Student: A tryptophan sits among phenylalanines at this site on the nuclear transport factor 2 family protein from Aquidulcibacter sp. How does the minibinder meet it?

Target sequence: MTKPMMPKRELGLIALGLSLVTSPVQALTQTTMPKVTIPPTAVVTTDVAEARAAVERYFAAVDSGSAKAVRATFLPSGRIEGNLPSGFVSWTADEFAARNFRGTPPSRSPEFRRQIEWVDVAGPKSVVRITTFLGNTQAPEYFLLFKVSGEWKIGLKVF

Starting binder: MKIDKEDIKELMEIYNQPEEKAIKFLINVMLYADLDDLTKEQRKKVAKIMRKYGFSIPEELLK

Co-folded model of the target and the binder:
Amino acid sequence: MTKPMMPKRELGLIALGLSLVTSPVQALTQTTMPKVTIPPTAVVTTDVAEARAAVERYFAAVDSGSAKAVRATFLPSGRIEGNLPSGFVSWTADEFAARNFRGTPPSRSPEFRRQIEWVDVAGPKSVVRITTFLGNTQAPEYFLLFKVSGEWKIGLKVF
Amino acid sequence: MKIDKEDIKELMEIYNQPEEKAIKFLINVMLYADLDDLTKEQRKKVAKIMRKYGFSIPEELLK
Repeated sequence: MTKPMMPKRELGLIALGLSLVTSPVQALTQTTMPKVTIPPTAVVTTDVAEARAAVERYFAAVDSGSAKAVRATFLPSGRIEGNLPSGFVSWTADEFAARNFRGTPPSRSPEFRRQIEWVDVAGPKSVVRITTFLGNTQAPEYFLLFKVSGEWKIGLKVF
Repeated sequence: MKIDKEDIKELMEIYNQPEEKAIKFLINVMLYADLDDLTKEQRKKVAKIMRKYGFSIPEELLK
């Protein structure tokens, strides 16, 4: 006794579905990412860790209160830009370091914390996204870094 | 931590900003010491708020 009780309930599918079992399945799998023709930029796990470490060095430098340490985390051409209540600012790394760091570690609330959200590396270039928290208030920030002479340095910090 | 509504209101007034921007910028004010365009009295008020939330401002910036 055969099981012919497969009613053809597929009104719309159909006609389409039945005859296309082999072909449409291949077409659907073809919708996955096409092969990129651009040469891939190799991501080395040490580069990810090193770019992350460069941002961590920036955090330690800021928390030390040392202008010299903060400046050292930037390229010589490094800048910081962001929106303050007084308006948009754009500072060189030299200006930022001299302006904000007086040699004494800043006092911080225990609810002040930072989180590195992700690290993206493409050869000698990196973008690092962080969130700065003060309790339930948060501010996203971005670092654009370059590997120059074997060292990762900040070219632009955006806040 | 909750930031007191009175502190937010004071920051809104000092910086002439709507509440939503004042809240978002509070961290930036605390981190970047946005004091250059403020009067001496306004700097003292901002410093008091910053200290309440655990931040210090170098004394040189309050003069």

Tutor: Binder Y32, on helix 2, lies against that tryptophan, target W91. The same helix also touches target P85, F112 and L134. All structures and binding changes here come from a computational model, not from measurement.

Student: What does Y15L/D34G do to the binder?

Tutor: It is predicted to impair binding. In the parent sequence, our best design so far, Y15 rests on target P85 and D34 hydrogen-bonds to target S86. Glycine has no side chain for those bonds, but the mutant cannot be placed reliably, and either edit could be responsible.

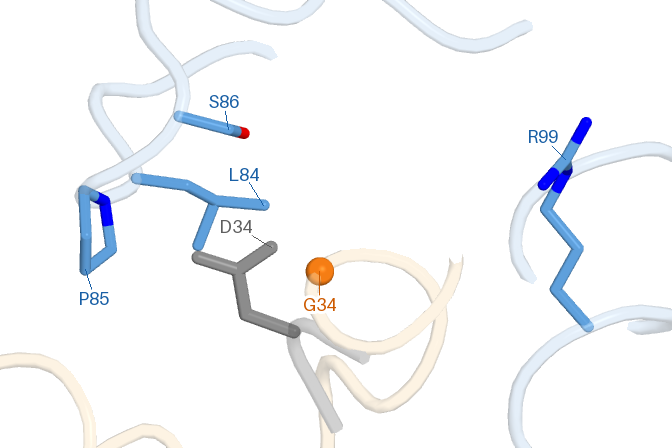
D34G near target L84, P85 and S86, with the old side chain gray, the new residue orange and target residues blue. Each close-up shows one of several predicted models, with close polar atoms joined by dashes; the text follows the consensus of the predictions, so the two can differ.

Student: And I27M/D34N/L61F?

Tutor: Predicted affinity falls. Binder I27 normally nestles against target L134, T137, Q138 and A139, while binder L61 only grazes target R99 and R102. Both change shape as D34 loses its charge, and no dependable pose emerges to separate the effects.

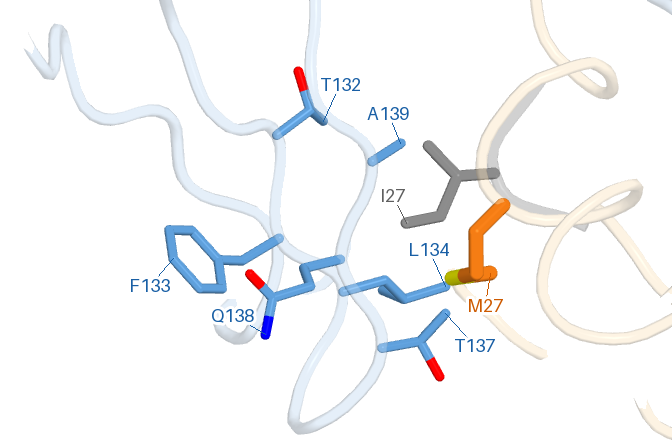
I27M, laid onto the parent's pose, near target L134, T137 and A139.

Student: What about D34Q/P58Q/L61I?

Tutor: This is a poorer predicted binder, with an uncertain placement. Glutamine may be too long to reproduce D34's bonds to target S86, and the binder's tail loses the proline that lies against target R102.

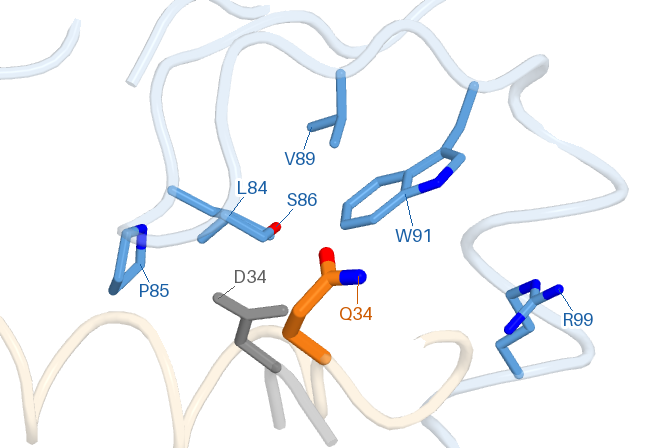
D34Q beside target L84, S86 and R99.

Student: How does I27H/A33S fare?

Tutor: Predicted affinity is lower. Polar histidine may suit target L134 less well than isoleucine does. Binder A33 bonds to target R99 through its backbone, which serine could also do, but the new contacts are unresolved.

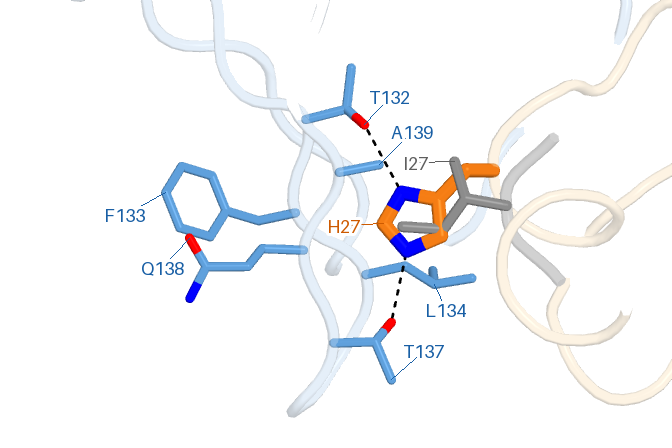
I27H beside target L134, T137 and A139.

Student: And Q17N/Y32H?

Tutor: The pair is predicted to impair binding. Binder Y32 lies among target L84, W91, F96 and F159 and hydrogen-bonds to target E141 and K157. Histidine probably cannot both fill that space and reach those partners. Binder Q17, which bonds to the backbone of target P85, is shortened too. No trustworthy pose settles the cause.

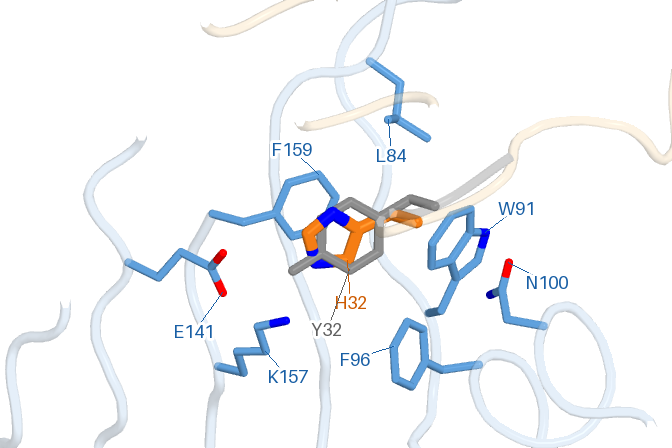
Y32H among target W91, F96, E141 and K157.

Student: What happens with L31V/L61Y?

Tutor: Predicted affinity drops. Binder L31 reaches from helix 2 to target F112. Valine is shorter and less comfortable in a helix, which could matter, though the mutant's position is unclear and L61Y may contribute.

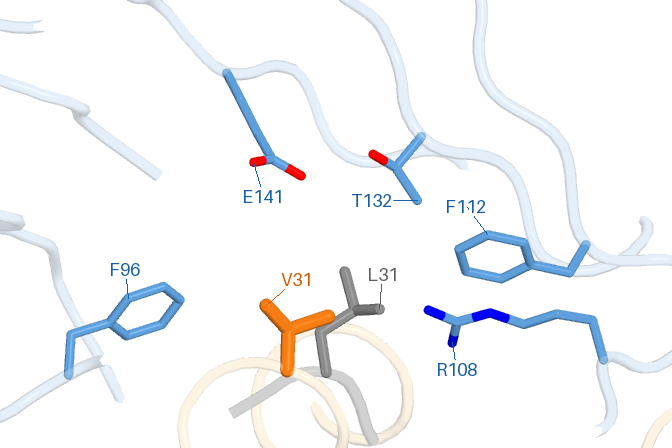
L31V near target F96 and F112.

Student: And K2A/I27L/Y32D?

Tutor: It makes a poorer predicted binder, without a reliable pose. Binder K2 has no lasting target contact, and leucine reshapes position 27. Aspartate at 32 would remove the ring and bring negative charge toward target E141, a plausible cost.

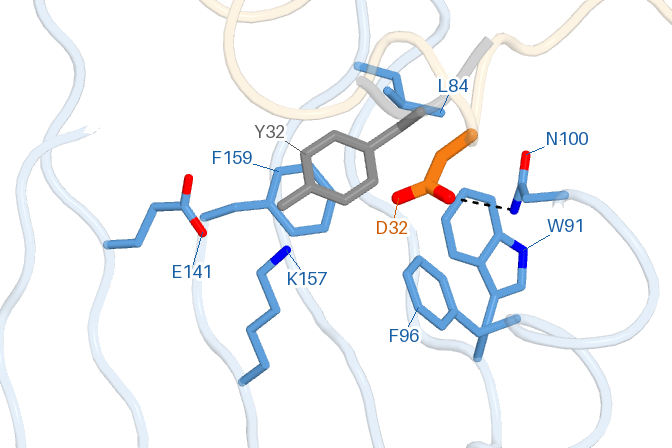
Y32D among target W91, F96, E141 and F159.

Student: What does Q17I/V29I do?

Tutor: Predicted affinity rises sharply, and this becomes the parent sequence. Both positions touch target P85 before and after, although 17 gives up its hydrogen bond. The isoleucines may cover the nonpolar proline ring better, but neither earns the credit alone. Elsewhere, binder I27 gains target F133, and binder M30 loses target L134.

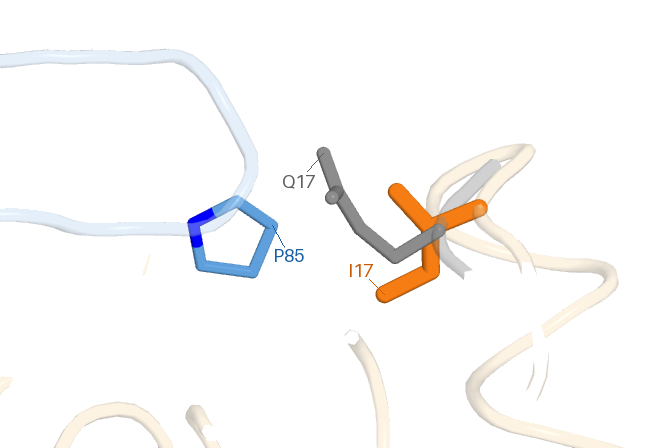
Q17I beside target P85.

Student: How about K21H/A33S?

Tutor: Predicted affinity is far lower. Binder K21 makes no consistent target contact, and A33 uses only its backbone to bond to target R99. A hydroxyl might crowd the loop after helix 2, but no credible pose shows this.

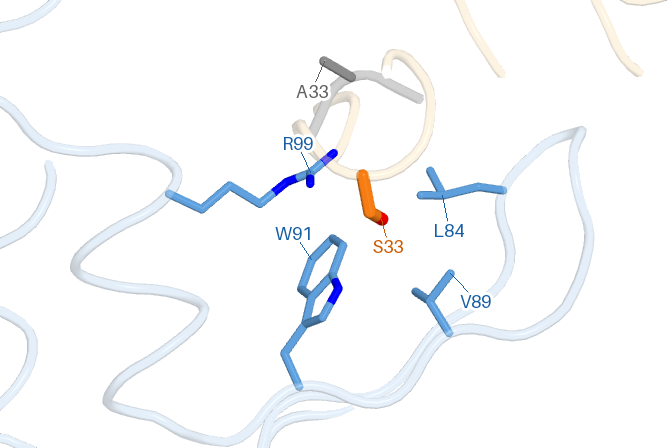
A33S, laid onto the parent's pose, near target L84, W91 and R99.

Student: And Y15W/I29L/G54H?

Tutor: That is a much poorer predicted binder. Binder W15 still meets target P85, but L29 loses it. Binder H54 keeps backbone bonds to target S107 and R108, while the bond to S109 becomes a packing contact. These losses may outweigh new contacts from binder L26 to target L134 and binder D34 to target R99.

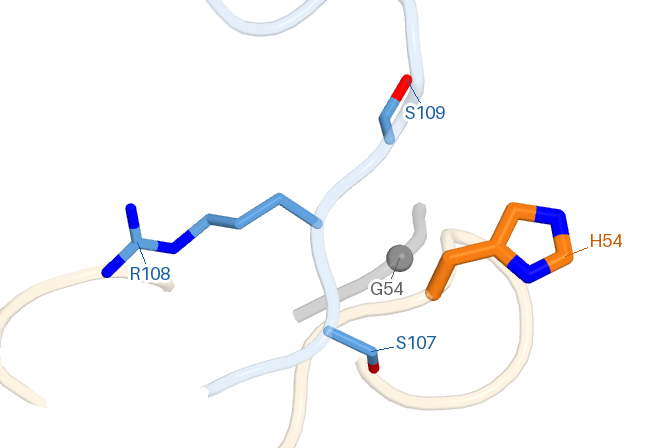
G54H beside target S107, R108 and S109.

Student: What about Y32N/A33L?

Tutor: It is predicted to impair binding severely. Asparagine cannot match tyrosine's broad surface against target W91, F96 and F159, and leucine adds bulk next door. Both explanations are inferences, since the mutant finds no convincing placement.

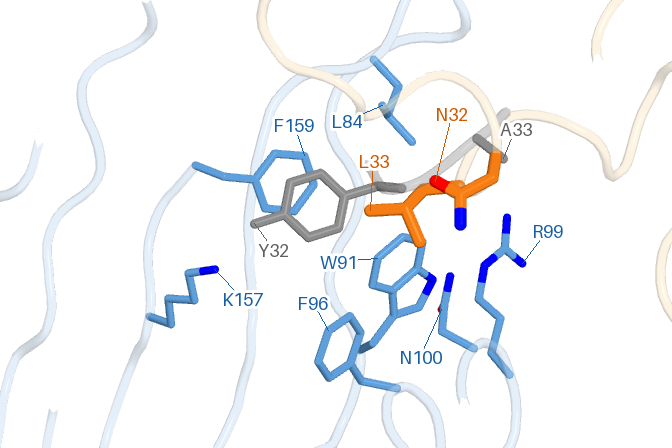
Y32N/A33L, laid onto the parent's pose, near target W91, F96 and R99.

Student: And E10I/D37P?

Tutor: Predicted affinity falls steeply. Binder position 10, on helix 1, has no persistent target contact in either form, and loop position 37 just brushes target S86 in both. The contacts do not explain this.

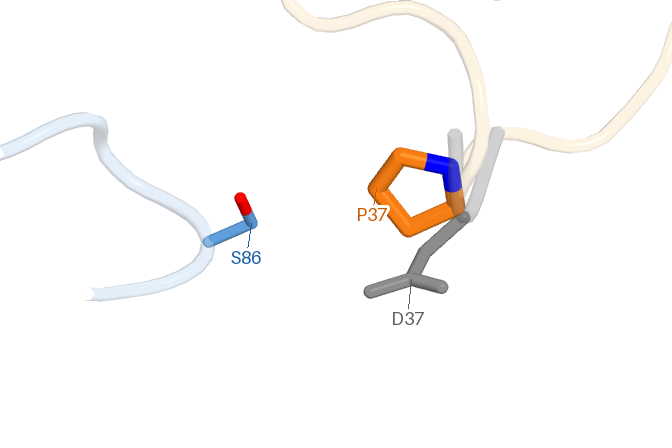
D37P beside target S86.

Student: How does I27M/A33P/L61F do?

Tutor: It is a far poorer predicted binder. Binder M27 keeps most of isoleucine's neighbors but loses target Q138, P33 retains the backbone bond to target R99, and F61 now leans on target R99 and R102. Binder F55 also loses target R108. Proline may strain the loop, but no single cause stands out.

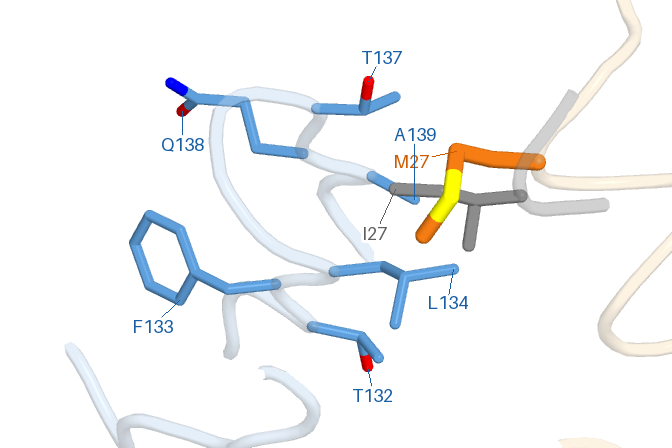
I27M beside target F133, L134, Q138 and A139.

Student: What about I23R/A33G?

Tutor: This is predicted to improve binding, so both edits join the parent sequence. Binder position 23 has no stable target contact either way. G33 loses the bond to target R99 and only skims target L84. Glycine might ease the turn out of helix 2, and arginine might suit an exposed position, but the contacts give no clear reason.

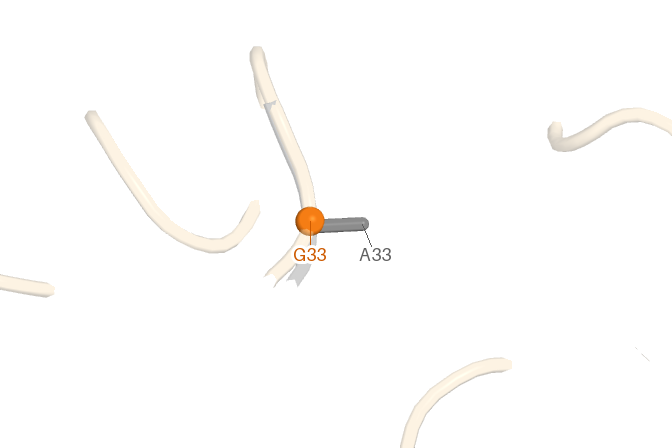
A33G, with no target residue close enough to draw.

Student: And I17M/L31I/D34V?

Tutor: Predicted affinity is much lower, and the pose is in doubt. The edits alter binder residues touching target P85, F112 and S86. Valine cannot make aspartate's side-chain hydrogen bonds, which may be part of the cost.

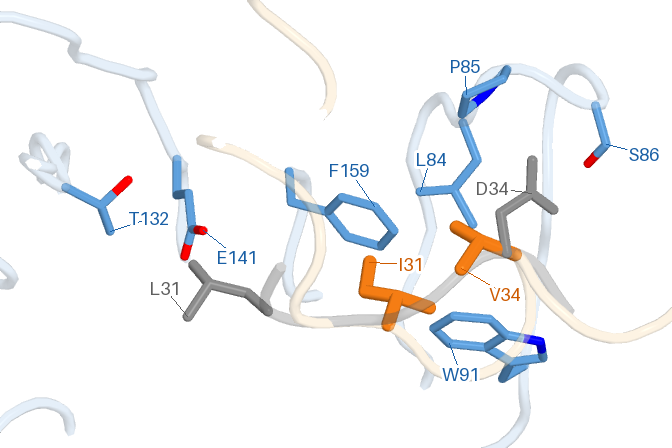
L31I/D34V, laid onto the parent's pose, near target L84, S86 and W91.

Student: What does N28D/L31E/G33E do?

Tutor: It is predicted to impair binding greatly, and the binder sits differently. Binder N28 bonds to the backbone of target N83 and touches F159, whereas D28 merely grazes target P85 and S86. Binder E31 loses target F112, and E33 finds no regular partner. Added acids probably suit this largely nonpolar surface poorly.

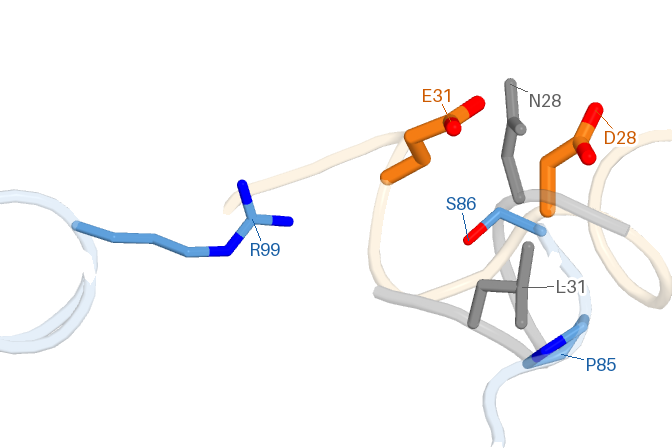
N28D/L31E near target P85, S86 and R99, with the old binder laid onto the new pose.

Student: And E10I/D37P/F55S?

Tutor: It is a better predicted binder and becomes the parent sequence. Binder F55 lies against target R108, S109, F112 and L134, while S55 only brushes target P106 and S107. However, binder S56 gains a hydrogen bond to target R108, I57 meets target N100, and Y32 reaches target I80. The smaller residue may let the tail resettle. Positions 10 and 37 still contribute little contact, and those edits alone fare badly, which points to F55S, although that comparison uses an earlier parent sequence.

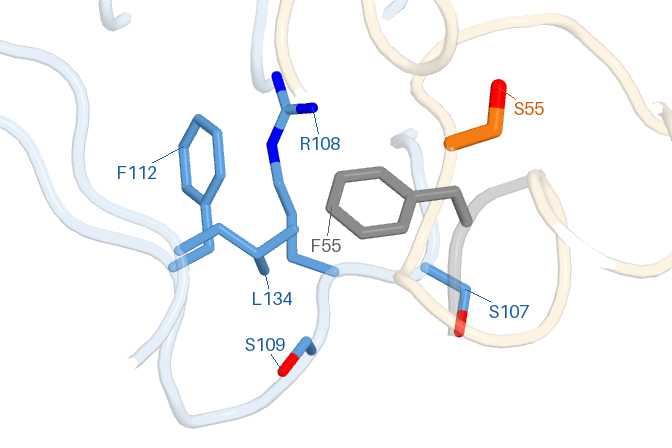
F55S near target R108, F112 and L134.

Student: How about Y15F/L31F/Y32S?

Tutor: Predicted affinity falls a long way. Binder F15 keeps target P85, but S32 loses tyrosine's aromatic and polar partners, and F31 moves from target F112 to F96 and N100. The binder shifts, and its F25 and N28 let go of target N83. A ring at 31 apparently cannot replace the one at 32.

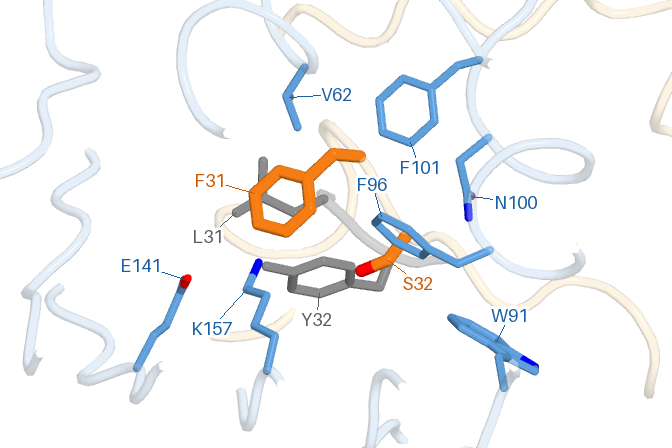
L31F/Y32S among target W91, F96, N100 and E141.

Student: And Y15V/I29L?

Tutor: It is a much poorer predicted binder. Both positions still touch target P85, yet binder F25, Y32 and D34 lose target N83, W91 and L84, respectively. Gains include a salt bridge from binder D34 to target R99. Changing the shapes around the proline may disturb the wider fit.

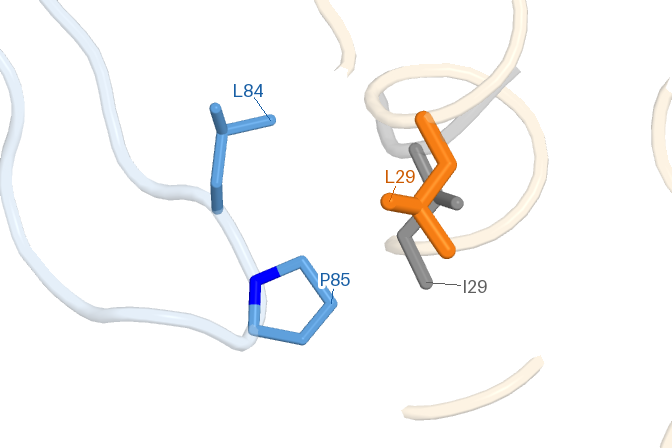
I29L beside target L84 and P85.

Student: Which design is best overall?

Tutor: The one carrying E10I/Q17I/I23R/V29I/A33G/D37P/F55S. Its predicted affinity is far higher than the start's, and its interface is modelled with confidence.

Final binder: MKIDKEDIKILMEIYNIPEEKARKFLINIMLYGDLDPLTKEQRKKVAKIMRKYGSSIPEELLK

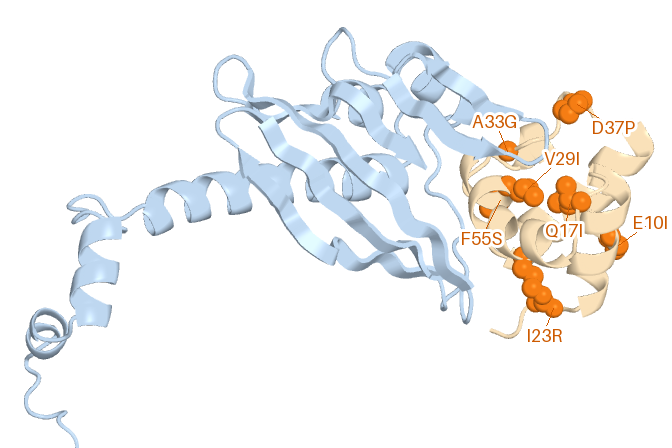
The final complex, with the target pale blue, the binder pale orange and side chains that differ from the start as orange spheres.

Student: So what does this target want from a binder?

Tutor: The predictions favor a helix that presents tyrosine at 32, with its ring among target W91, F96 and F159 and hydrogen bonds to target E141 and K157. Around it, they favor binder I27 against the target stretch around L134, N28 bonding to the backbone of target N83, L31 on target F112, and D34 bonding to target S86. Target P85 is best covered by aromatic and branched nonpolar side chains, here binder Y15, F25 and I29. Binder I17 arrives together with I29 but is not among the final contacts.

Small residues appear to suit binder positions 33 and 55, and in the final model binder D36 and E60 form salt bridges with target R99 and R102. The predictions disfavor mutants that shrink Y32, replace I27 or D34, put leucine at 29, enlarge 33, or cluster acids at the end of helix 2. Every mutant combines edits, so each preference at a single position remains an inference.